# Designing a minibinder against a Roadblock/LAMTOR2 domain-containing protein

The target is a Roadblock/LAMTOR2 domain-containing protein.

Target sequence: MREQMLKSILSDLNGASADIEASAIISADGLTMAALLPQEVDEDRVGAMAAAMLSLGERTARELARGGLEQVMVKGEHGYILMSHASPDAVLTVIARREAKLGLIFLDAKRAARSIAEIL

Starting binder: SEDKKEVLEKIKEIIELARQILNDPILQKILSPQELINLAVLVAVFLFLDLIEAYPGLSEKEREELRQEFRRQAREAIKEFREEMRRKQ

Predicted structure:
Amino acid sequence: MREQMLKSILSDLNGASADIEASAIISADGLTMAALLPQEVDEDRVGAMAAAMLSLGERTARELARGGLEQVMVKGEHGYILMSHASPDAVLTVIARREAKLGLIFLDAKRAARSIAEIL
Amino acid sequence: SEDKKEVLEKIKEIIELARQILNDPILQKILSPQELINLAVLVAVFLFLDLIEAYPGLSEKEREELRQEFRRQAREAIKEFREEMRRKQ
């Protein structure tokens, strides 16, 4: 039941932008709660990697006096992976193509994060 | 199947390694509880995927069942760790 509601939020997010290729909702502990990812991509591995990056990002931001972490962005040759907390206990990961207009992606991700937080 | 039974035994070994990471006193001094959980889960998840790939004869149904059992044991280990941390306060 909750997983289906989370998948619906991801489906709406992915449908809102042609630039969003995949997304996932992960517990802060790195265990995947819901995912819309390509079949060849292991959702548990994505979850573990995303949570670890956010945790390290939080420490980095604090130690370098940048304050509380807002997001981690991985920019690769073929696009972006955007990671942020939807709630203290949940992580939203969005995979976007390189030509994505990041401002619009952030707006859509923020809307999805609010919906995620209301369910959890 | 016999492969599924063997993998279940190896899942227990992977989760025990995760517990060893979580309870390592040196790592607990260096990392926050959340950072330590994320490290342990990262190691466990990568080992689990390697394990599943080592058994190509598993059916897709068996793979999903094993994945769900792995997740259940990982959640249990994390819960135990958090209870232990709470008692140490």

Every structure and outcome described here is a computed prediction, and none rests on a binding measurement.

## 1. What does Ile30→Leu do?

Binder Ile30, in helix 2, hydrogen-bonds through its backbone to target Arg59. Computed binding stays about level, and the starting design remains the incumbent. Leucine keeps the bond, probably because a backbone contact depends little on the side chain.

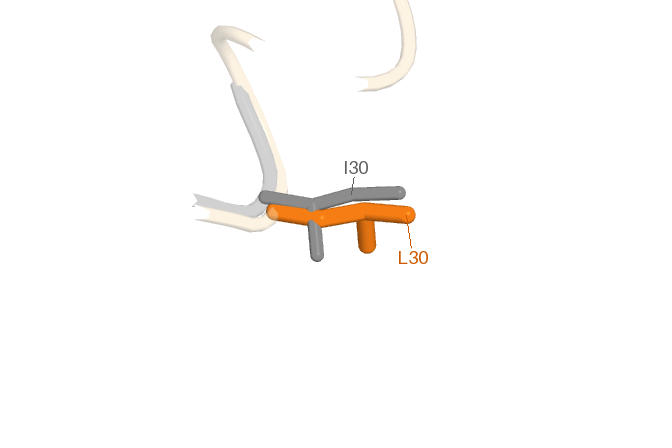
Ile30→Leu has no target residue near enough to draw; close-ups show the old side chain in gray, the new in orange and target residues in blue. Throughout, dashed lines are the polar contacts of just the one model drawn; the text follows the consensus of the predictions, so the two can differ.

## 2. How does Asn38→Trp fare?

Binder Asn38, in helix 3, hydrogen-bonds to target Ser55 and the backbone of Ala28 and Asp29, while resting against Ala51 and Ala52. The calculation strongly disfavors this variant. It finds no reliable binding arrangement, suggesting that tryptophan is too bulky for this closely fitted site.

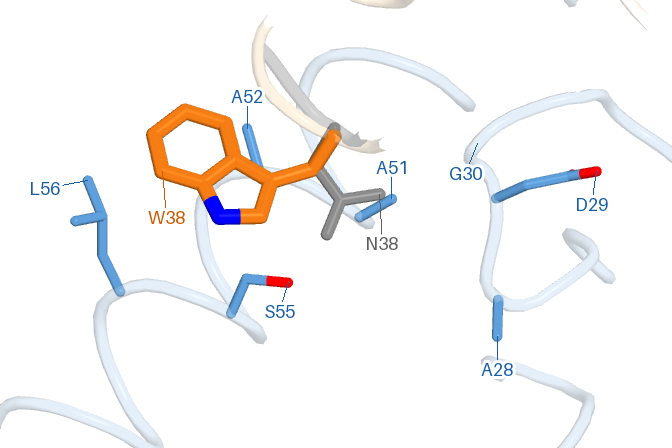
Asn38→Trp among target Ala28, Asp29, Ala51, Ala52 and Ser55.

## 3. What happens with Ile37→Glu and Phe46→Leu?

On binder helix 3, Ile37 touches target Asp29, and Phe46 lies against target Arg45 and Met49. The pair ranks far worse than the incumbent, and the binder's placement becomes uncertain. Glutamate may repel Asp29, and leucine may cover less surface than the ring, but their effects cannot be separated.

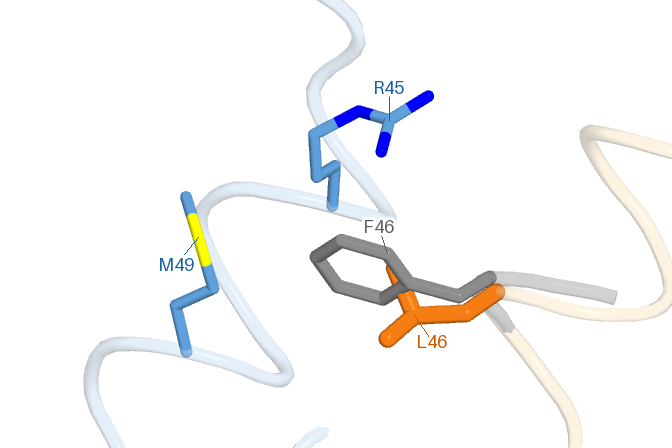
Phe46→Leu beside target Arg45 and Met49.

## 4. What about Leu42→Tyr with Phe46→Arg?

Binder Leu42 sits against target Ala48 and Met49, one helical turn from Phe46, which meets target Arg45 and Met49. Computed binding goes down, with no dependable structure to inspect. Tyrosine could crowd this nonpolar patch, or arginine could repel Arg45; neither is tested alone.

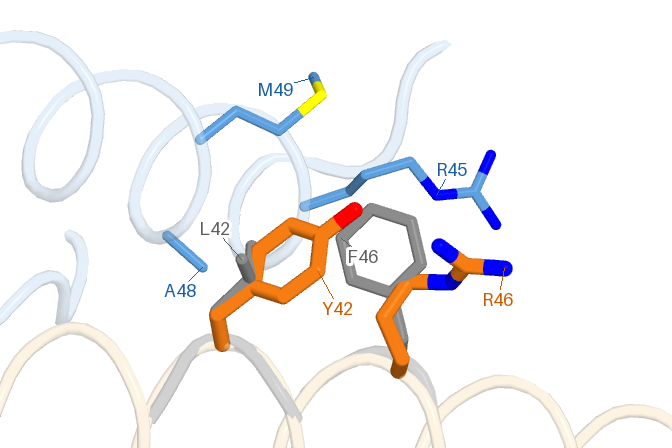
Leu42→Tyr and Phe46→Arg with target Arg45, Ala48 and Met49.

## 5. What is the effect of Ile78→Tyr?

Binder Ile78, in helix 4, leans on target Asp29. The substitution is predicted to be very harmful. The model cannot settle on a bound position, perhaps because the long aromatic side chain does not fit where isoleucine meets the target loop.

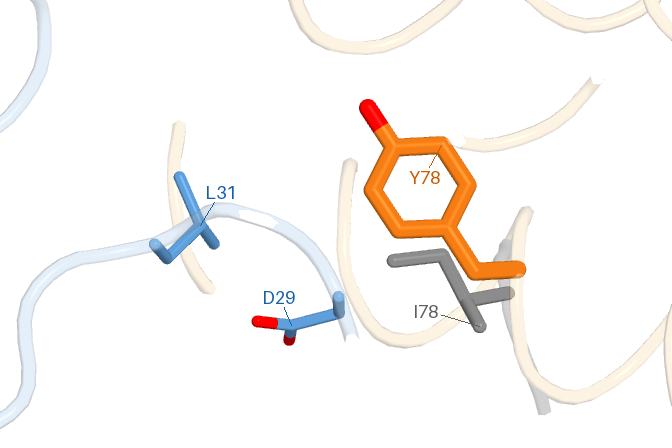
Ile78→Tyr near target Asp29 and Leu31.

## 6. How does Ile30→Gln compare?

This variant puts a polar side chain on binder residue 30, whose backbone bonds to target Arg59. It ranks about even with the incumbent and is not kept. The bond persists, again suggesting that the side chain matters little.

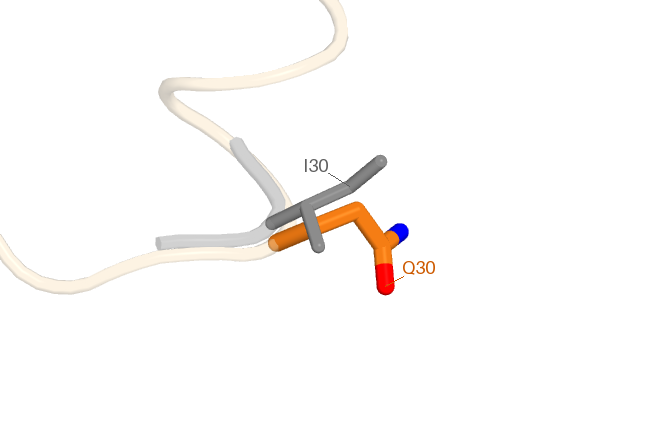
Ile30→Gln, with no target residue within drawing range.

## 7. What follows from Glu53→Lys?

Binder Glu53, in helix 3, has no lasting contact with the target. With the charge reversed, computed binding goes up, and this variant becomes the incumbent. Lys53 lies near target Arg45, another positive charge, so the contacts do not explain the gain.

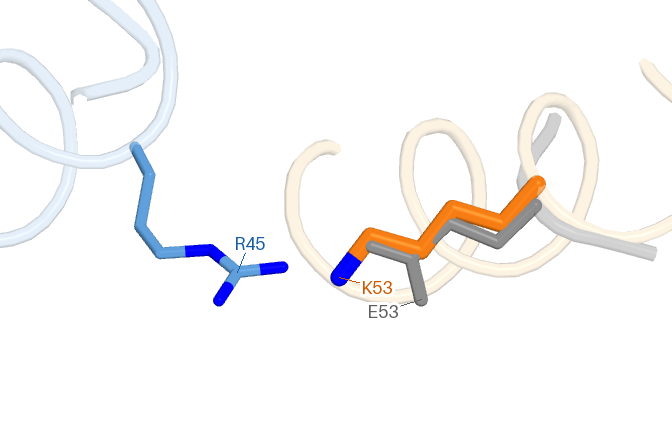
Glu53→Lys with target Arg45.

## 8. What does Val41→Arg do?

Binder Val41, in helix 3, rests on Gly30 in a target loop. By the model, the variant is far less likely to bind, and no trustworthy complex emerges. Glycine allows a close approach, which probably leaves little room for a long, charged arginine.

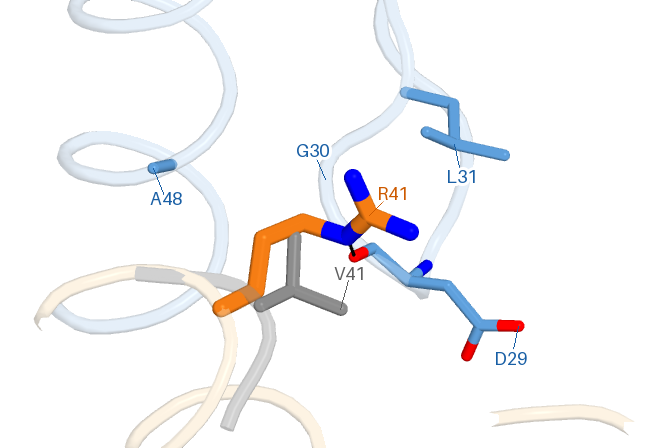
Val41→Arg beside target Asp29, Gly30, Leu31 and Ala48.

## 9. How does Arg82→Asp fare?

Binder Arg82, in helix 4, forms a salt bridge with target Asp29. The variant ranks worse. Asp82 makes no persistent target contact, and the bridge from binder Arg67 to target Asp42 also disappears. Losing a positive partner for Asp29 is a likely cause.

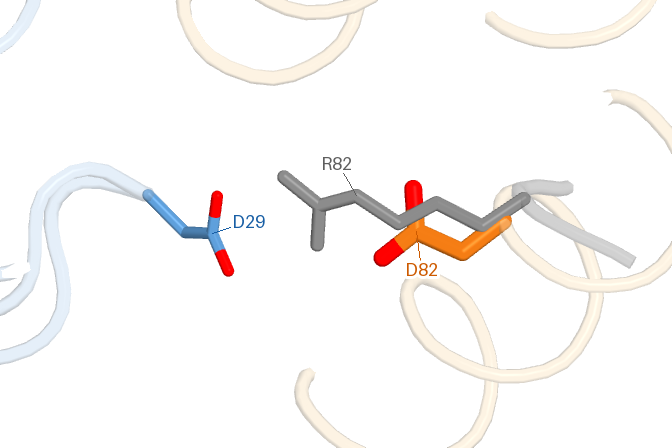
Arg82→Asp with target Asp29.

## 10. What happens with Glu35→His?

Binder Glu35, in helix 3, lies along target Arg59 and forms a salt bridge with it. Computed binding goes down sharply. Histidine touches target Arg59 and Ser55 and hydrogen-bonds to the serine, including its backbone, but these contacts apparently cannot replace the charge pair.

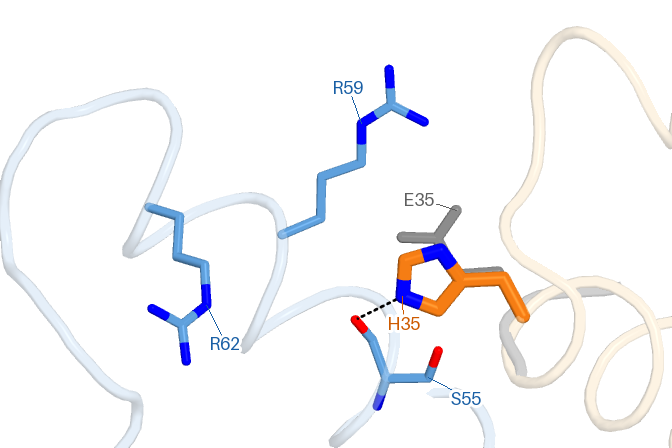
Glu35→His near target Ser55, Arg59 and Arg62.

## 11. What about Gln34→Arg with Arg71→Phe?

Binder Gln34, in helix 3, hydrogen-bonds to target Asp29 and the backbone of Ala28. Binder Arg71, in helix 4, forms salt bridges with target Glu43 and Asp44. The calculation favors the pair, and both substitutions join Lys53 in the incumbent.

Arg34 rests against Ala28 and forms a salt bridge with Asp29, while Phe71 lies against target Leu31 and Asp44. Binder Arg67 trades its bridge to target Asp42 for one to Glu43, and binder Ala74 loses touch with Leu31. The gain could come from the new charge pairing, the aromatic packing or both.

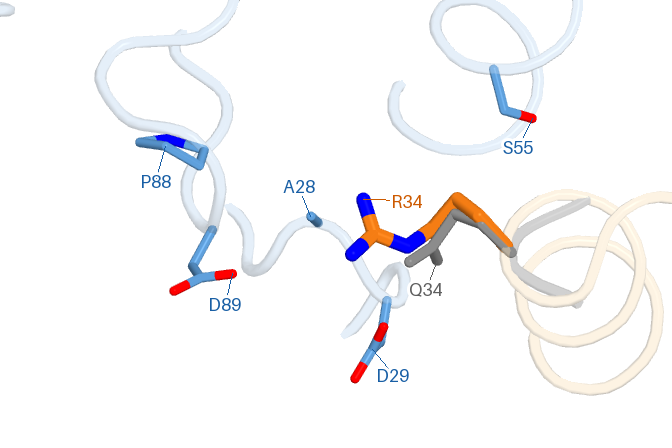
Gln34→Arg among target Ala28, Asp29, Ser55, Pro88 and Asp89.

## 12. What do Asn38→His and Arg82→Lys do together?

Binder Asn38 hydrogen-bonds to target Ala28, Asp29 and Ser55, while binder Arg82 pairs with Asp29. The variant ranks far worse. Lys82 keeps the salt bridge. His38 bonds to Ser55 and the backbone of target Ala28 and Ala51, but now merely presses against Asp29. Losing that backbone bond may matter, though this variant isolates neither substitution.

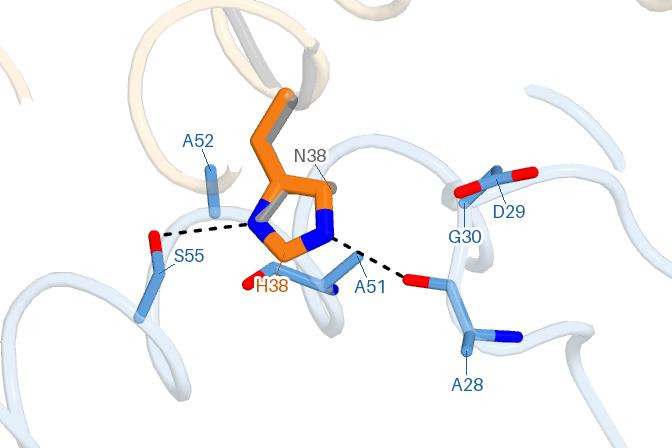
Asn38→His with target Ala28, Asp29, Ala51 and Ser55.

## 13. How does Leu49→Val compare?

In the incumbent, Leu49 of helix 3 touches target Asp42, Asp44 and Arg45. The model rates the variant more likely to bind, so Val49 is carried forward. Valine still meets Asp42 and Arg45 but no longer reaches Asp44. A smaller nonpolar group may sit more easily on this charged surface, although the contacts give no clear explanation.

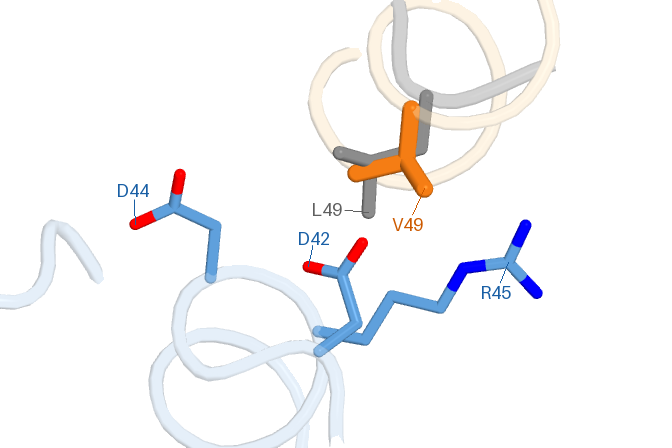
Leu49→Val beside target Asp42, Asp44 and Arg45.

## 14. What does Arg82→Lys do alone?

Binder Arg82 pairs with target Asp29, and this time Asn38 stays in place. The substitution is predicted to be harmless, leaving the incumbent unchanged. Lysine preserves the salt bridge. Together with the aspartate variant, this suggests that positive charge matters more here than exact shape.

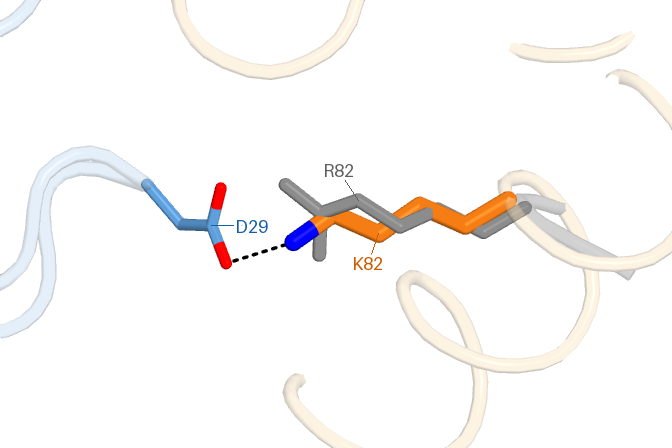
Arg82→Lys with target Asp29.

## 15. What is the effect of Glu60→Pro?

Binder Glu60, in helix 4, makes no regular contact with the target. Computed binding is essentially unchanged, and glutamate stays. Proline makes no steady contact either. It often disrupts helices, but may be tolerated here because the position appears to lie near the helix's start.

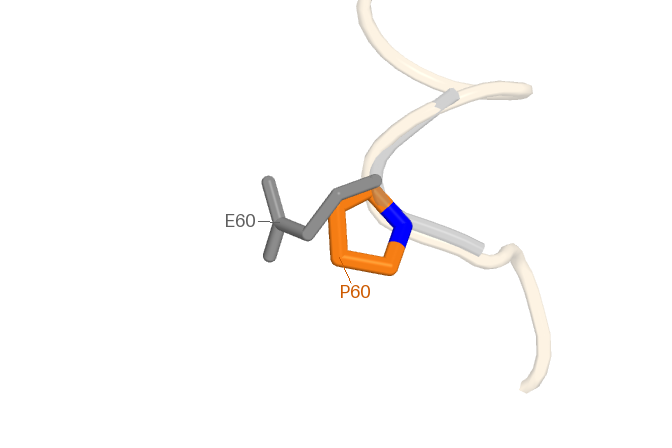
Glu60→Pro, with no target residue close enough to show.

## 16. What happens with Phe71→Arg?

Binder Phe71 lies against target Leu31 and Asp44, and this variant restores the original arginine. It ranks about the same, so Phe71 stays. Arg71 regains its salt bridges to target Glu43 and Asp44. Binder Val45 and Ala74 pick up contacts with target Arg45 and Leu31, respectively, while binder Arg67 loses a hydrogen bond to the backbone of target Thr32.

Either residue seems to serve here. That points to Arg34 as the likelier source of the gain in variant 11, although Val49 has been added since.

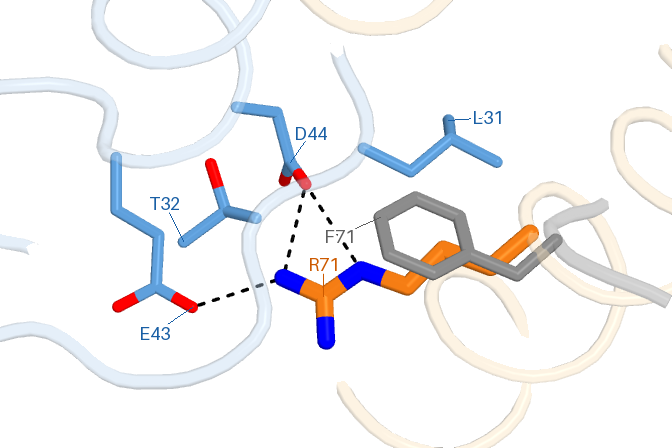
Phe71→Arg near target Leu31, Thr32, Glu43 and Asp44.

## 17. How does Asp50→Glu fare?

Binder Asp50, in helix 3, forms a salt bridge with target Arg45. The calculation shows no real preference, and the incumbent stands. Glutamate keeps the bridge, and binder Val45 gains a contact with Arg45. The flexible arginine can probably reach an acid of either length.

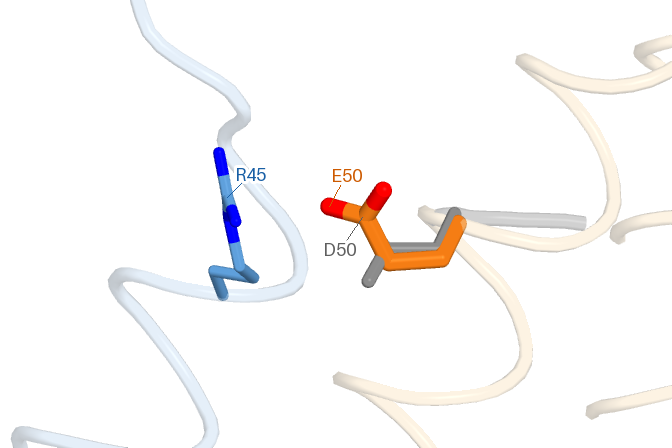
Asp50→Glu with target Arg45.

## 18. What follows from Ile30→Val?

This substitution shortens binder Ile30, whose backbone bonds to target Arg59. Computed binding holds steady, and isoleucine is retained. Valine preserves the bond, as leucine and glutamine do, which fits a role for the main chain alone.

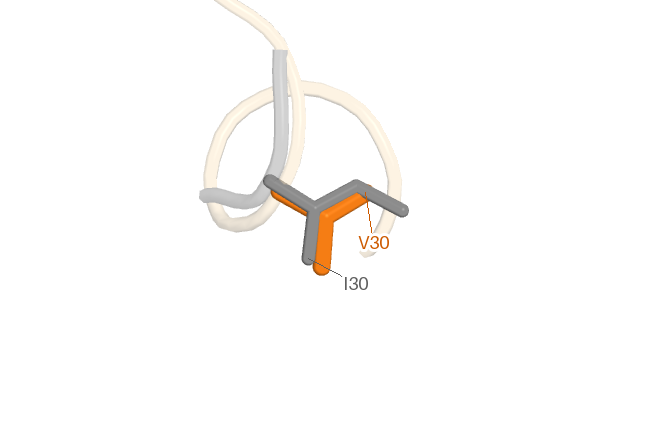
Ile30→Val, with no target residue near enough to appear.

## 19. What does Asn38→His do alone?

Binder Asn38 links target Ser55 to the backbone of Ala28 and Asp29, and here Arg82 is left intact. The substitution is predicted to be harmful and is not adopted. Histidine again exchanges the backbone bond to Asp29 for one to target Ala51, while pressing against Asp29 and Ser55 as well as Ala51 and Ala52.

As with tryptophan, a ring probably fits less well than asparagine's compact amide. His38 therefore likely contributes to the drop in variant 12, though that drop is larger.

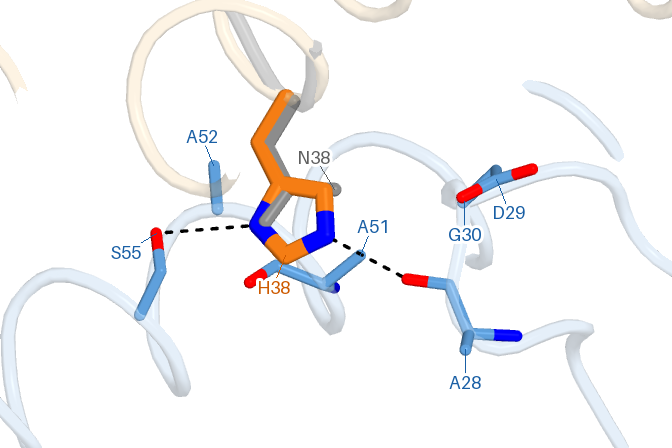
Asn38→His among target Ala28, Asp29, Gly30, Ala51, Ala52 and Ser55.

## Which design ranks best overall?

The best design is variant 13, which carries Gln34→Arg, Leu49→Val, Glu53→Lys and Arg71→Phe. It ranks far better than the start, and its interface is predicted with confidence.

Final binder: SEDKKEVLEKIKEIIELARQILNDPILQKILSPRELINLAVLVAVFLFVDLIKAYPGLSEKEREELRQEFFRQAREAIKEFREEMRRKQ

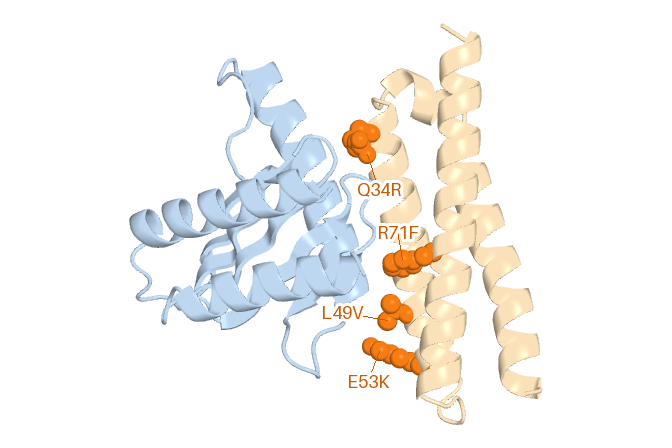
The final complex, with the target in pale blue, the binder in pale orange and side chains that differ from the start as orange spheres.

## What does this target want from a binder?

The predictions favor an interface carried by binder helix 3, with support from helix 4. They prefer asparagine at binder position 38, bonding to the target's Ala28–Asp29 backbone and Ser55. Around it, they favor keeping the binder's nonpolar Val41 and Ile78, with valine preferred over leucine at 49. Binder Ile37, Leu42 and Phe46 also look worth keeping, though they are changed only in pairs.

The calculation also favors matched charges: an acid at binder position 35 for target Arg59, and positive residues at 82 and probably 34 for target Asp29. Lysine is preferred over glutamate at binder position 53, for no evident structural reason. There is latitude at binder positions 30 and 60, at 50 between aspartate and glutamate, and at 71 between phenylalanine and arginine.

By these predictions, a binder should avoid rings at 38, bulky replacements such as arginine at 41 or tyrosine at 78, and loss of the salt bridges at 35 and 82.